Shaping a nanobody against a helix-turn-helix regulator

Our starting design is a nanobody of 126 residues, set against a helix-turn-helix transcriptional regulator from Enterobacterales, or possibly one domain of it.

Target: MNTTFPLNDDFKPIPINGYLSKNDLCNFFRISRSTLNRWIRNGDIPGPEFIGRIEVGWKPEFLKVSRT

Starting nanobody: QVQLVESGGGLVQAGGSLRLSCAASGRTSSIKEYGWFRQAPGKEREIVGAINTRPETIYYADSVRGRVTISRDYAQNTVYLQMNSLKPEDTAVYYCAAARRGLIPGGAKPSEYDYWGQGTQVTVSS

In silico complex, binder last:
Amino acid sequence: MNTTFPLNDDFKPIPINGYLSKNDLCNFFRISRSTLNRWIRNGDIPGPEFIGRIEVGWKPEFLKVSRT
Amino acid sequence: QVQLVESGGGLVQAGGSLRLSCAASGRTSSIKEYGWFRQAPGKEREIVGAINTRPETIYYADSVRGRVTISRDYAQNTVYLQMNSLKPEDTAVYYCAAARRGLIPGGAKPSEYDYWGQGTQVTVSS
Repeated sequence: MNTTFPLNDDFKPIPINGYLSKNDLCNFFRISRSTLNRWIRNGDIPGPEFIGRIEVGWKPEFLKVSRT
Repeated sequence: QVQLVESGGGLVQAGGSLRLSCAASGRTSSIKEYGWFRQAPGKEREIVGAINTRPETIYYADSVRGRVTISRDYAQNTVYLQMNSLKPEDTAVYYCAAARRGLIPGGAKPSEYDYWGQGTQVTVSS
């Protein structure tokens, strides 16, 4: 299902150790956790970064997009 | 596989406008992101902008934001780069690139794109 919602452009999350969480991305894209996980699984967006085996999340630059 | 062919480059006076086209063919259904890059003489290839199909989002580099627009024609499998208020600093070879996974904004690096066109020269005279 193709669902297009307005981006939450005013959302300004505070990164933890320089990284954003899944909740931050869900808030920005206005989507459920399950939709975000599906996007990652399908390769629609990059998965989280890792340092070694520790998942750290997404860099804040990930939110520098606009709607088409 | 996927083939990308750019067109629309040329010589234009400063302040002018130019629209580049990137016609995609082949297994285009596998493409999740298209990117426009440019390379000026003596410089590294740099991203101009990118368009992702899901989420449907567009990224523009700060150096061109407000002066360029990326759009798609889904029926013709073509991606456009409209450039306005062109400056001599915009002189470069412009490349279309495509990736089988979503990359923006984290995918600004050329090494993350799977397919590349041959490039089209844009020259902006003062």

Numbering runs sequentially along each chain, without an antibody scheme. All structures and binding effects here are computed, not measured, and may be mistaken.

The nanobody touches the target with all three CDR loops. In CDR1, Lys32 forms a salt bridge with target Asp44 and a hydrogen bond to the backbone of target Asn42. In CDR2, Asn52 bonds to the backbone of target Asp44, Pro55 rests on target Phe29, Trp39 and Ile45, and residues 56 to 59 follow the target's C-terminal tail. In CDR3, Gly102 pairs backbones with target Gly43, while Pro105 lies against target Phe62 and Val65.

Each trial makes replacements in the best nanobody so far, the parent.

Trial 1. For predicted binding, is Tyr59→Val with Gly102→Thr an upgrade or a downgrade?

Prediction: A large downgrade. In the parent, Tyr59 leans on target Lys64 and Gly102 hydrogen-bonds to target Gly43. The variant has no reliable placement on the target. Lost packing or crowding at the glycine could be responsible, but this trial cannot separate them.

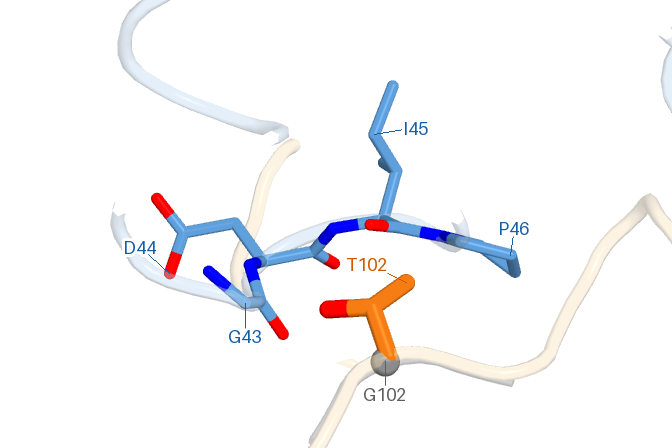
Gly102→Thr, laid onto the parent's pose near target Gly43 and Asp44, with the old side chain gray, the new one orange and target residues blue. Throughout, dashed lines are the polar contacts of just the one model drawn; some don't hold up in repeat predictions, and the text doesn't count them.

Trial 2. In the model, does Ile104→Phe in CDR3 tighten or loosen the complex?

Prediction: It tightens the complex. Isoleucine only grazes target Phe62, whereas phenylalanine settles against target Pro46, Glu49, Trp58 and Phe62. The ring plausibly suits this largely nonpolar patch, though size need not be the reason. Phe104 is carried forward.

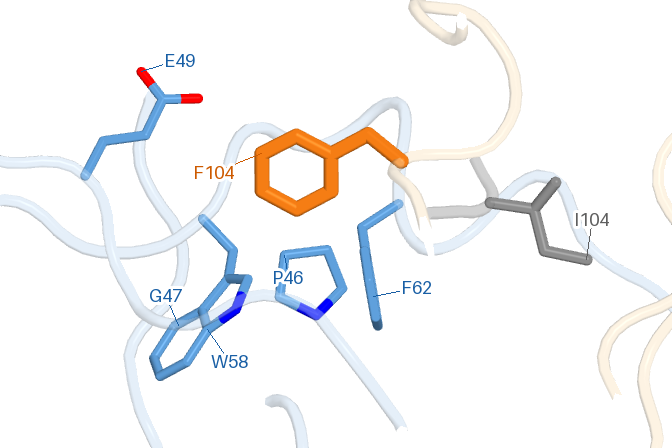
Ile104→Phe beside target Pro46, Glu49, Trp58 and Phe62.

Trial 3. Would you expect Lys32→Tyr with Pro105→His to bind more or less avidly than the parent?

Prediction: Far less avidly. No dependable pose emerges. Tyrosine lacks the charge that pairs Lys32 with target Asp44, and histidine puts a polar ring where Pro105 meets target Phe62 and Val65. Either replacement might do the harm.

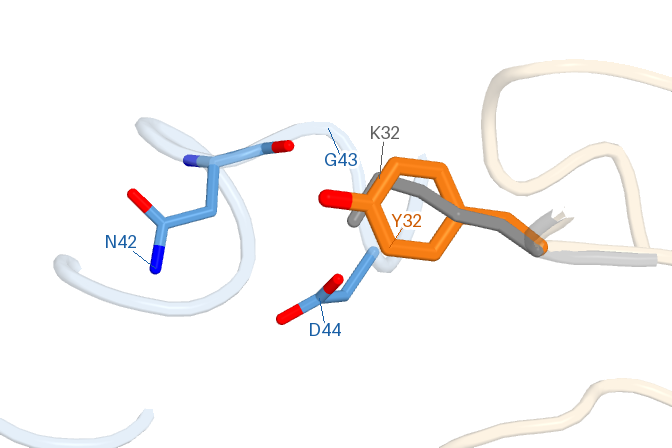
Lys32→Tyr, laid onto the parent's pose near target Asn42, Gly43 and Asp44.

Trial 4. Is Lys32→Arg alone a predicted upgrade or downgrade?

Prediction: A large downgrade. Lysine lies against target Gly43 and pairs with Asp44; with arginine, the nanobody cannot be placed with confidence. Both are positive, so charge is apparently not enough. Arginine's broader, longer side chain may fit this loop poorly.

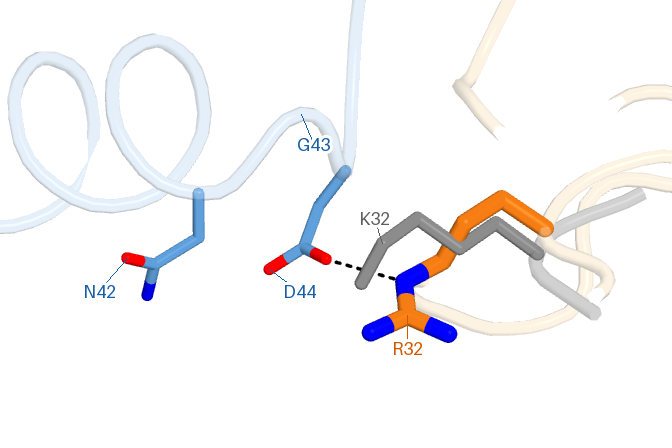
Lys32→Arg beside target Asn42, Gly43 and Asp44.

Trial 5. Does Gly102→Asn tighten or loosen the modelled complex?

Prediction: It loosens it greatly. Glycine bonds backbone to backbone with target Gly43, while asparagine leaves the whole pose uncertain. As with the threonine variant, a side chain may obstruct that close approach, or CDR3 may need a bend that glycine makes most easily.

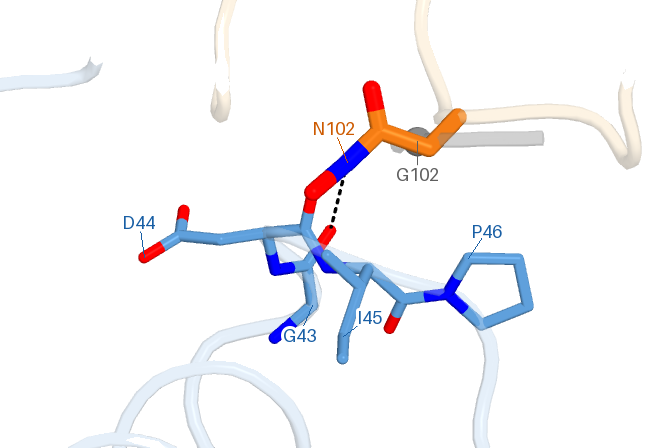
Gly102→Asn beside target Gly43, Asp44, Ile45 and Pro46.

Trial 6. Can you say whether Pro105→Thr is predicted to bind more or less avidly?

Prediction: Less avidly. Proline's ring touches target Phe62 and Val65, but threonine keeps no lasting contact. Nanobody Phe104 trades target Trp58 for Ile45, and Arg54 and Pro55 lose some packing. Proline probably supplies both nonpolar surface and loop stiffness.

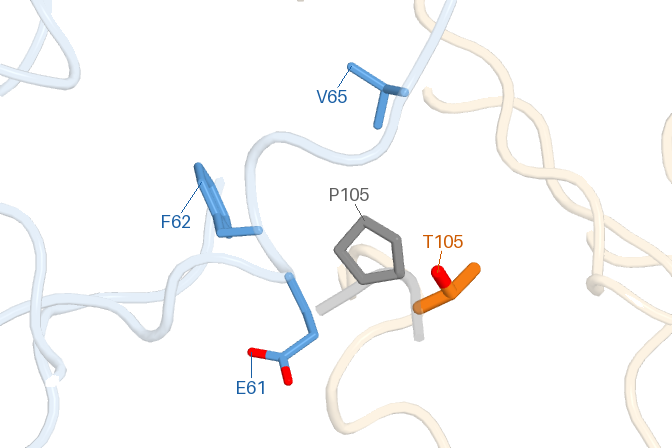
Pro105→Thr near target Glu61, Phe62 and Val65.

Trial 7. For computed binding, is Thr57→Val with Ile58→Val in CDR2 an upgrade or a downgrade?

Prediction: An upgrade. Val57 keeps threonine's contacts with target Leu7 and Val65 and adds Ser66 and Arg67. Val58 retains the backbone pairing with target Ser66 and the packing on Thr68. Nanobody Glu56 gains a hydrogen bond to target Arg67, and Phe104 shifts contacts. A closer fit along the tail may help, but neither replacement can claim sole credit. Both are carried forward.

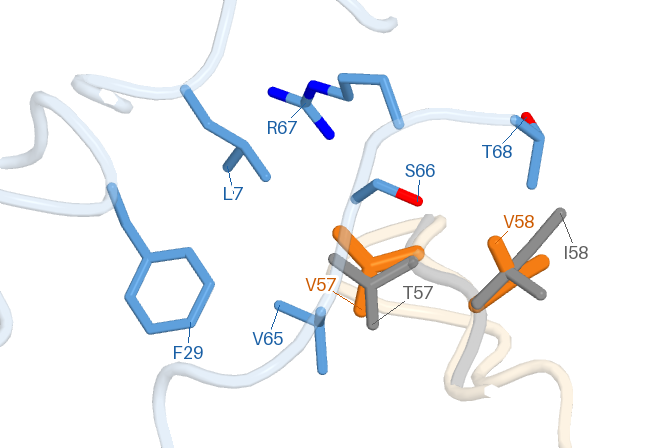
Thr57→Val and Ile58→Val beside target Leu7 and Val65 through Thr68.

Trial 8. In the model, does Pro55→Leu tighten or loosen the complex?

Prediction: It tightens it. In this parent, proline touches target Phe29 and Trp39. Leucine also reaches Ile45, and its backbone hydrogen-bonds to target Arg67. Nanobody Glu56 swaps its bond with Arg67 for one with target Thr68, while Lys32 and Arg54 lose some packing. Leucine likely fills the hydrophobic patch better, and unlike proline it has a backbone NH. Leu55 joins the parent.

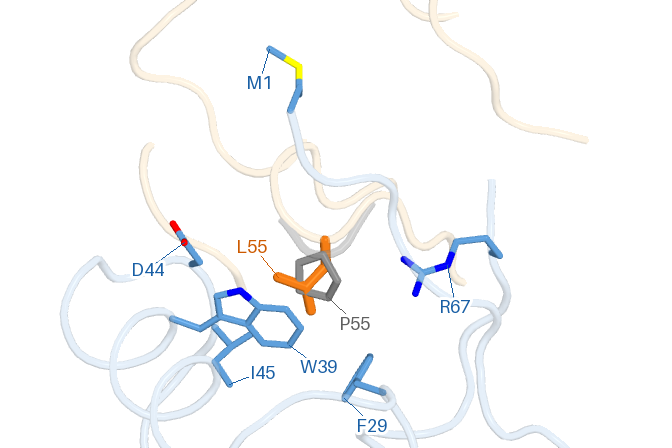
Pro55→Leu among target Phe29, Trp39, Ile45 and Arg67.

Trial 9. Should we expect Pro105→Arg to bind more or less avidly?

Prediction: Less avidly. Arginine keeps proline's contact with target Phe62 but loses Val65. Together with the threonine result, this suggests that a compact, rigid, nonpolar residue suits the spot.

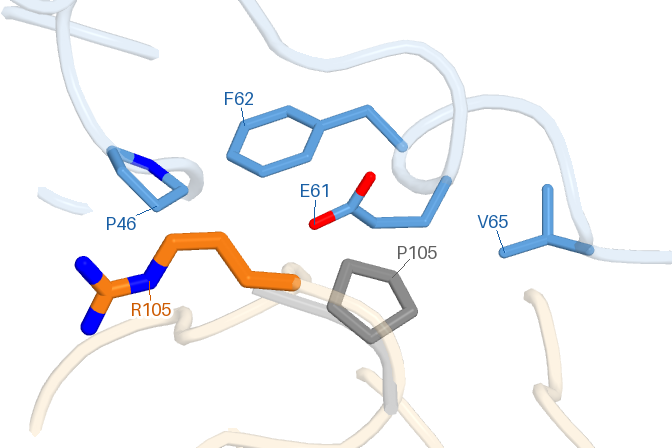
Pro105→Arg near target Glu61, Phe62 and Val65.

Trial 10. Is Leu55→Pro with Val58→Thr a predicted upgrade or downgrade?

Prediction: A large downgrade. Proline gives up leucine's contact with target Ile45 and its bond to Arg67. Thr58 keeps the backbone pairing with target Ser66 but no longer packs against it. Undoing the leucine gain probably contributes, though threonine's share is unknown.

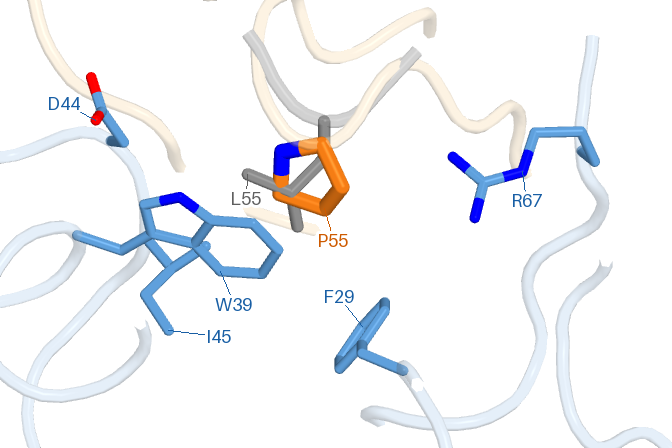
Leu55→Pro among target Phe29, Trp39, Ile45 and Arg67.

Trial 11. Does Tyr59→Asp, at the end of CDR2, tighten or loosen the computed complex?

Prediction: It loosens it greatly. Tyrosine rests against target Lys64. Aspartate, despite its complementary charge, only brushes Lys64 and Val65, and nanobody Val57 loses target Leu7. The lysine seems to serve as a packing surface, which a short side chain, whether aspartate or the earlier valine, would cover poorly.

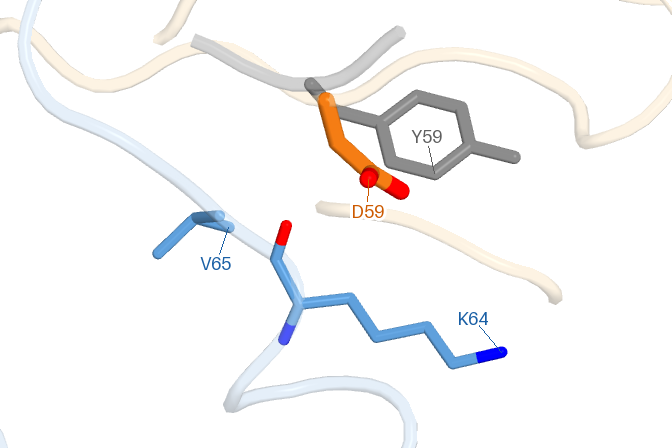
Tyr59→Asp beside target Lys64 and Val65.

Trial 12. Would you expect Phe104→Val to bind more or less avidly?

Prediction: About equally avidly. In this parent the ring lies against target Lys59, Glu61 and Phe62, whereas valine touches Pro46. An aromatic ring is apparently not essential, and the contacts do not explain why valine matches it when isoleucine fell short. The parent keeps Phe104.

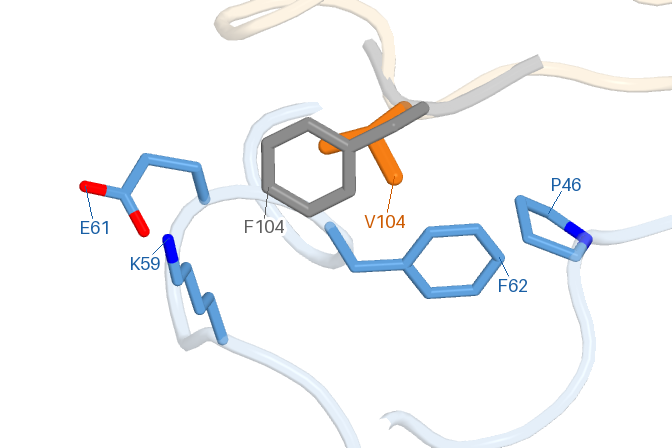
Phe104→Val near target Pro46, Lys59, Glu61 and Phe62.

Trial 13. For predicted binding, is Lys32→Thr with Val58→Asp an upgrade or a downgrade?

Prediction: A downgrade. Thr32 touches target Asp44 but loses lysine's salt bridge and its hydrogen bond to Asn42. Asp58 preserves the backbone pairing with target Ser66 while losing the packing there. Either loss could matter.

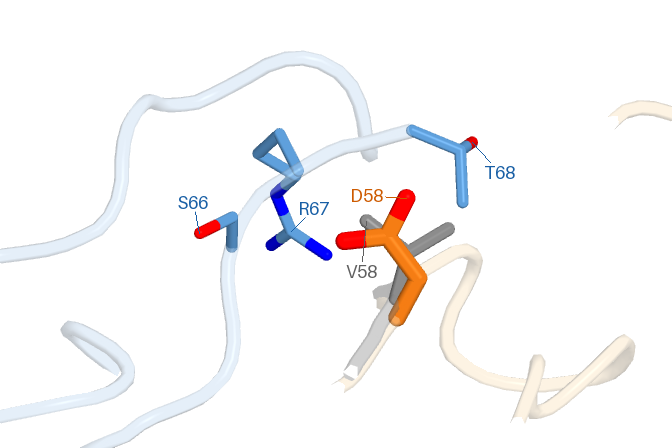
Val58→Asp beside target Ser66, Arg67 and Thr68.

Trial 14. In the model, does Arg54→Tyr with Leu55→Asp tighten or loosen the complex?

Prediction: It loosens it greatly. In the parent, Arg54 lies against target Asp44 and Leu55 covers target Phe29, Trp39 and Ile45. The variant finds no convincing pose. Burying a carboxylate in that hydrophobic patch would be costly, although the tyrosine may share the blame.

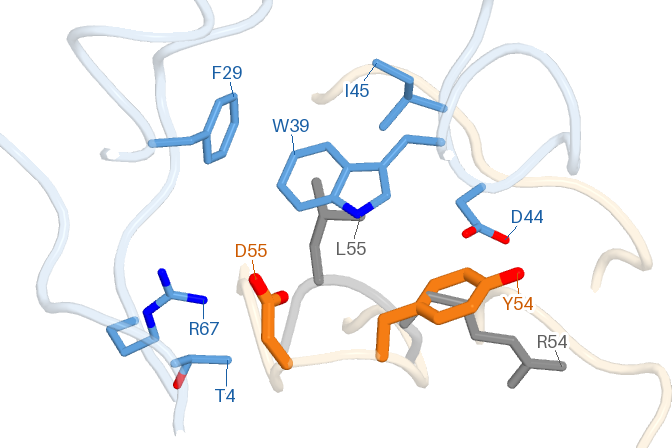
Leu55→Asp and Arg54→Tyr, laid onto the parent's pose near target Phe29, Trp39, Asp44 and Ile45.

Trial 15. Can you tell whether Val57→Thr with Val58→Ile is predicted to bind more or less avidly?

Prediction: More avidly. Thr57 keeps target Leu7, Val65 and Arg67 but loses Ser66. Ile58 holds the backbone pairing with Ser66, while the nanobody's contacts with target Thr68 fall away. These losses do not explain the gain. The pair reverses trial 7, and since Leu55 has arrived in between, the preference may depend on that neighbor. Both replacements are carried forward.

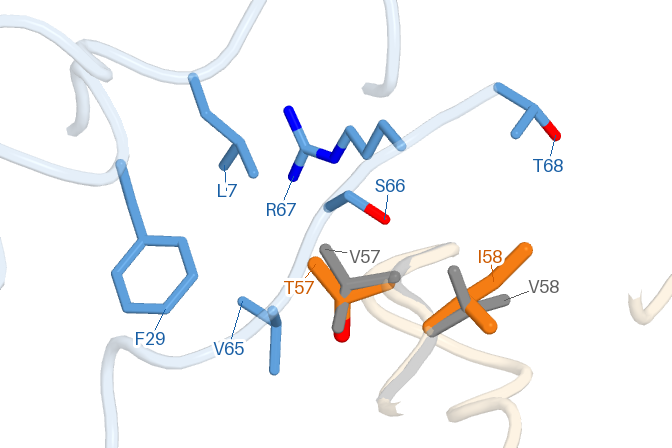
Val57→Thr and Val58→Ile beside target Leu7 and Val65 through Thr68.

Trial 16. Is Leu55→Met with Glu56→Asn a computed upgrade or downgrade?

Prediction: A downgrade. Methionine preserves leucine's contacts. Glu56 only skims the target, while Asn56 packs and hydrogen-bonds with target Thr68. Nanobody Arg54 gains a salt bridge with target Asp44, though Thr57 loses target Arg67. The contacts offer no clear reason for the decline, and neither replacement is isolated.

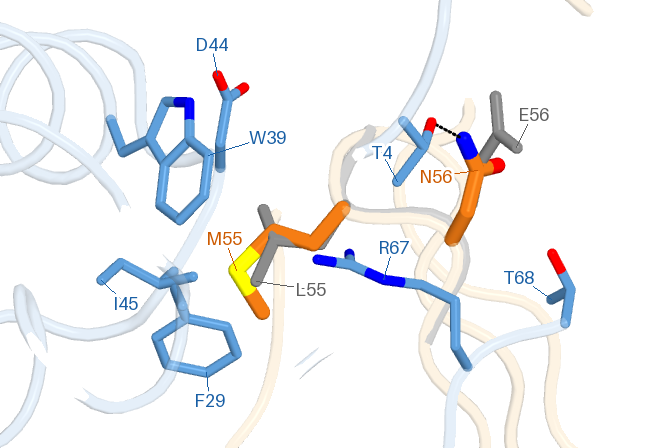
Leu55→Met and Glu56→Asn near target Phe29, Trp39, Ile45, Arg67 and Thr68.

Trial 17. Does Asn52→Trp in CDR2 tighten or loosen the modelled complex?

Prediction: It loosens it greatly. Tryptophan reaches target Phe29, Ile45 and Phe62, but gives up asparagine's hydrogen bond to the backbone of Asp44. Nanobody Lys32 also loses its bond to target Asn42. The new packing apparently cannot repay the disturbance to these polar anchors.

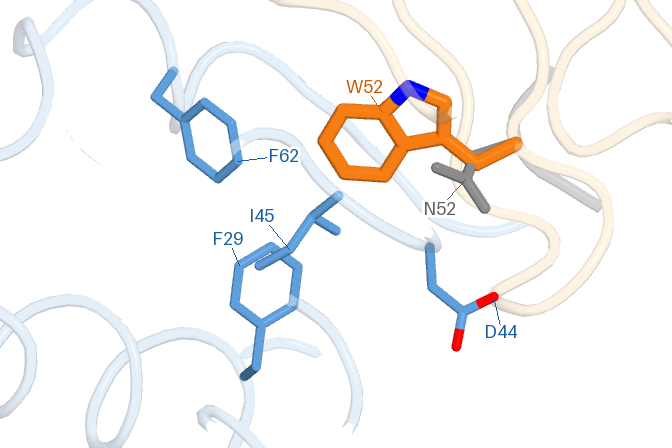
Asn52→Trp among target Phe29, Asp44, Ile45 and Phe62.

The best design overall comes from trial 15. It differs from the start only by Pro55→Leu and Ile104→Phe, yet is predicted to bind far better, with a confidently modelled interface.

Best nanobody: QVQLVESGGGLVQAGGSLRLSCAASGRTSSIKEYGWFRQAPGKEREIVGAINTRLETIYYADSVRGRVTISRDYAQNTVYLQMNSLKPEDTAVYYCAAARRGLFPGGAKPSEYDYWGQGTQVTVSS

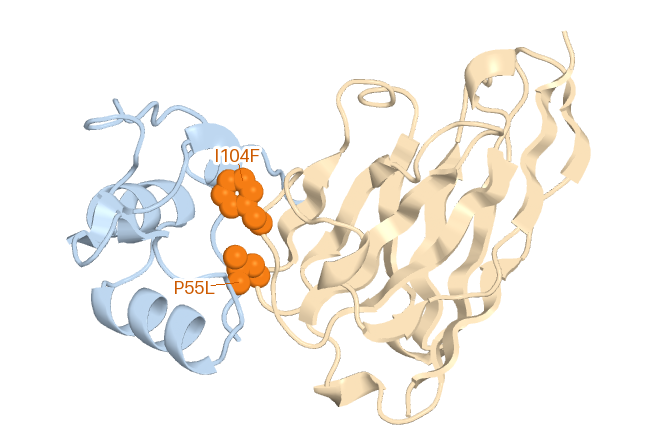
The whole final complex, with the target pale blue, the nanobody pale orange and the side chains that differ from the start as orange spheres.

What, then, does this target want? At its Asn42 to Asp44 stretch, the predictions favor precise polar partners on the nanobody: lysine at 32, asparagine at 52 and glycine at 102. Over target Phe29, Trp39 and Ile45, they favor leucine at nanobody position 55. Along the target's tail, they favor backbone pairing from position 58 to Ser66, with Thr57 and Ile58 preferred once Leu55 is present, and a broad side chain such as Tyr59 beside it. Near target Phe62, they favor proline at 105 and a nonpolar residue at 104, where phenylalanine and valine do about equally well.

The predictions argue against added bulk at 52 or 102, arginine in place of Lys32, aspartate at 59, polar replacements for Pro105 and, probably, charge at 55. They also warn against judging a design by added contacts alone, since new packing can come at the cost of a well-placed hydrogen bond.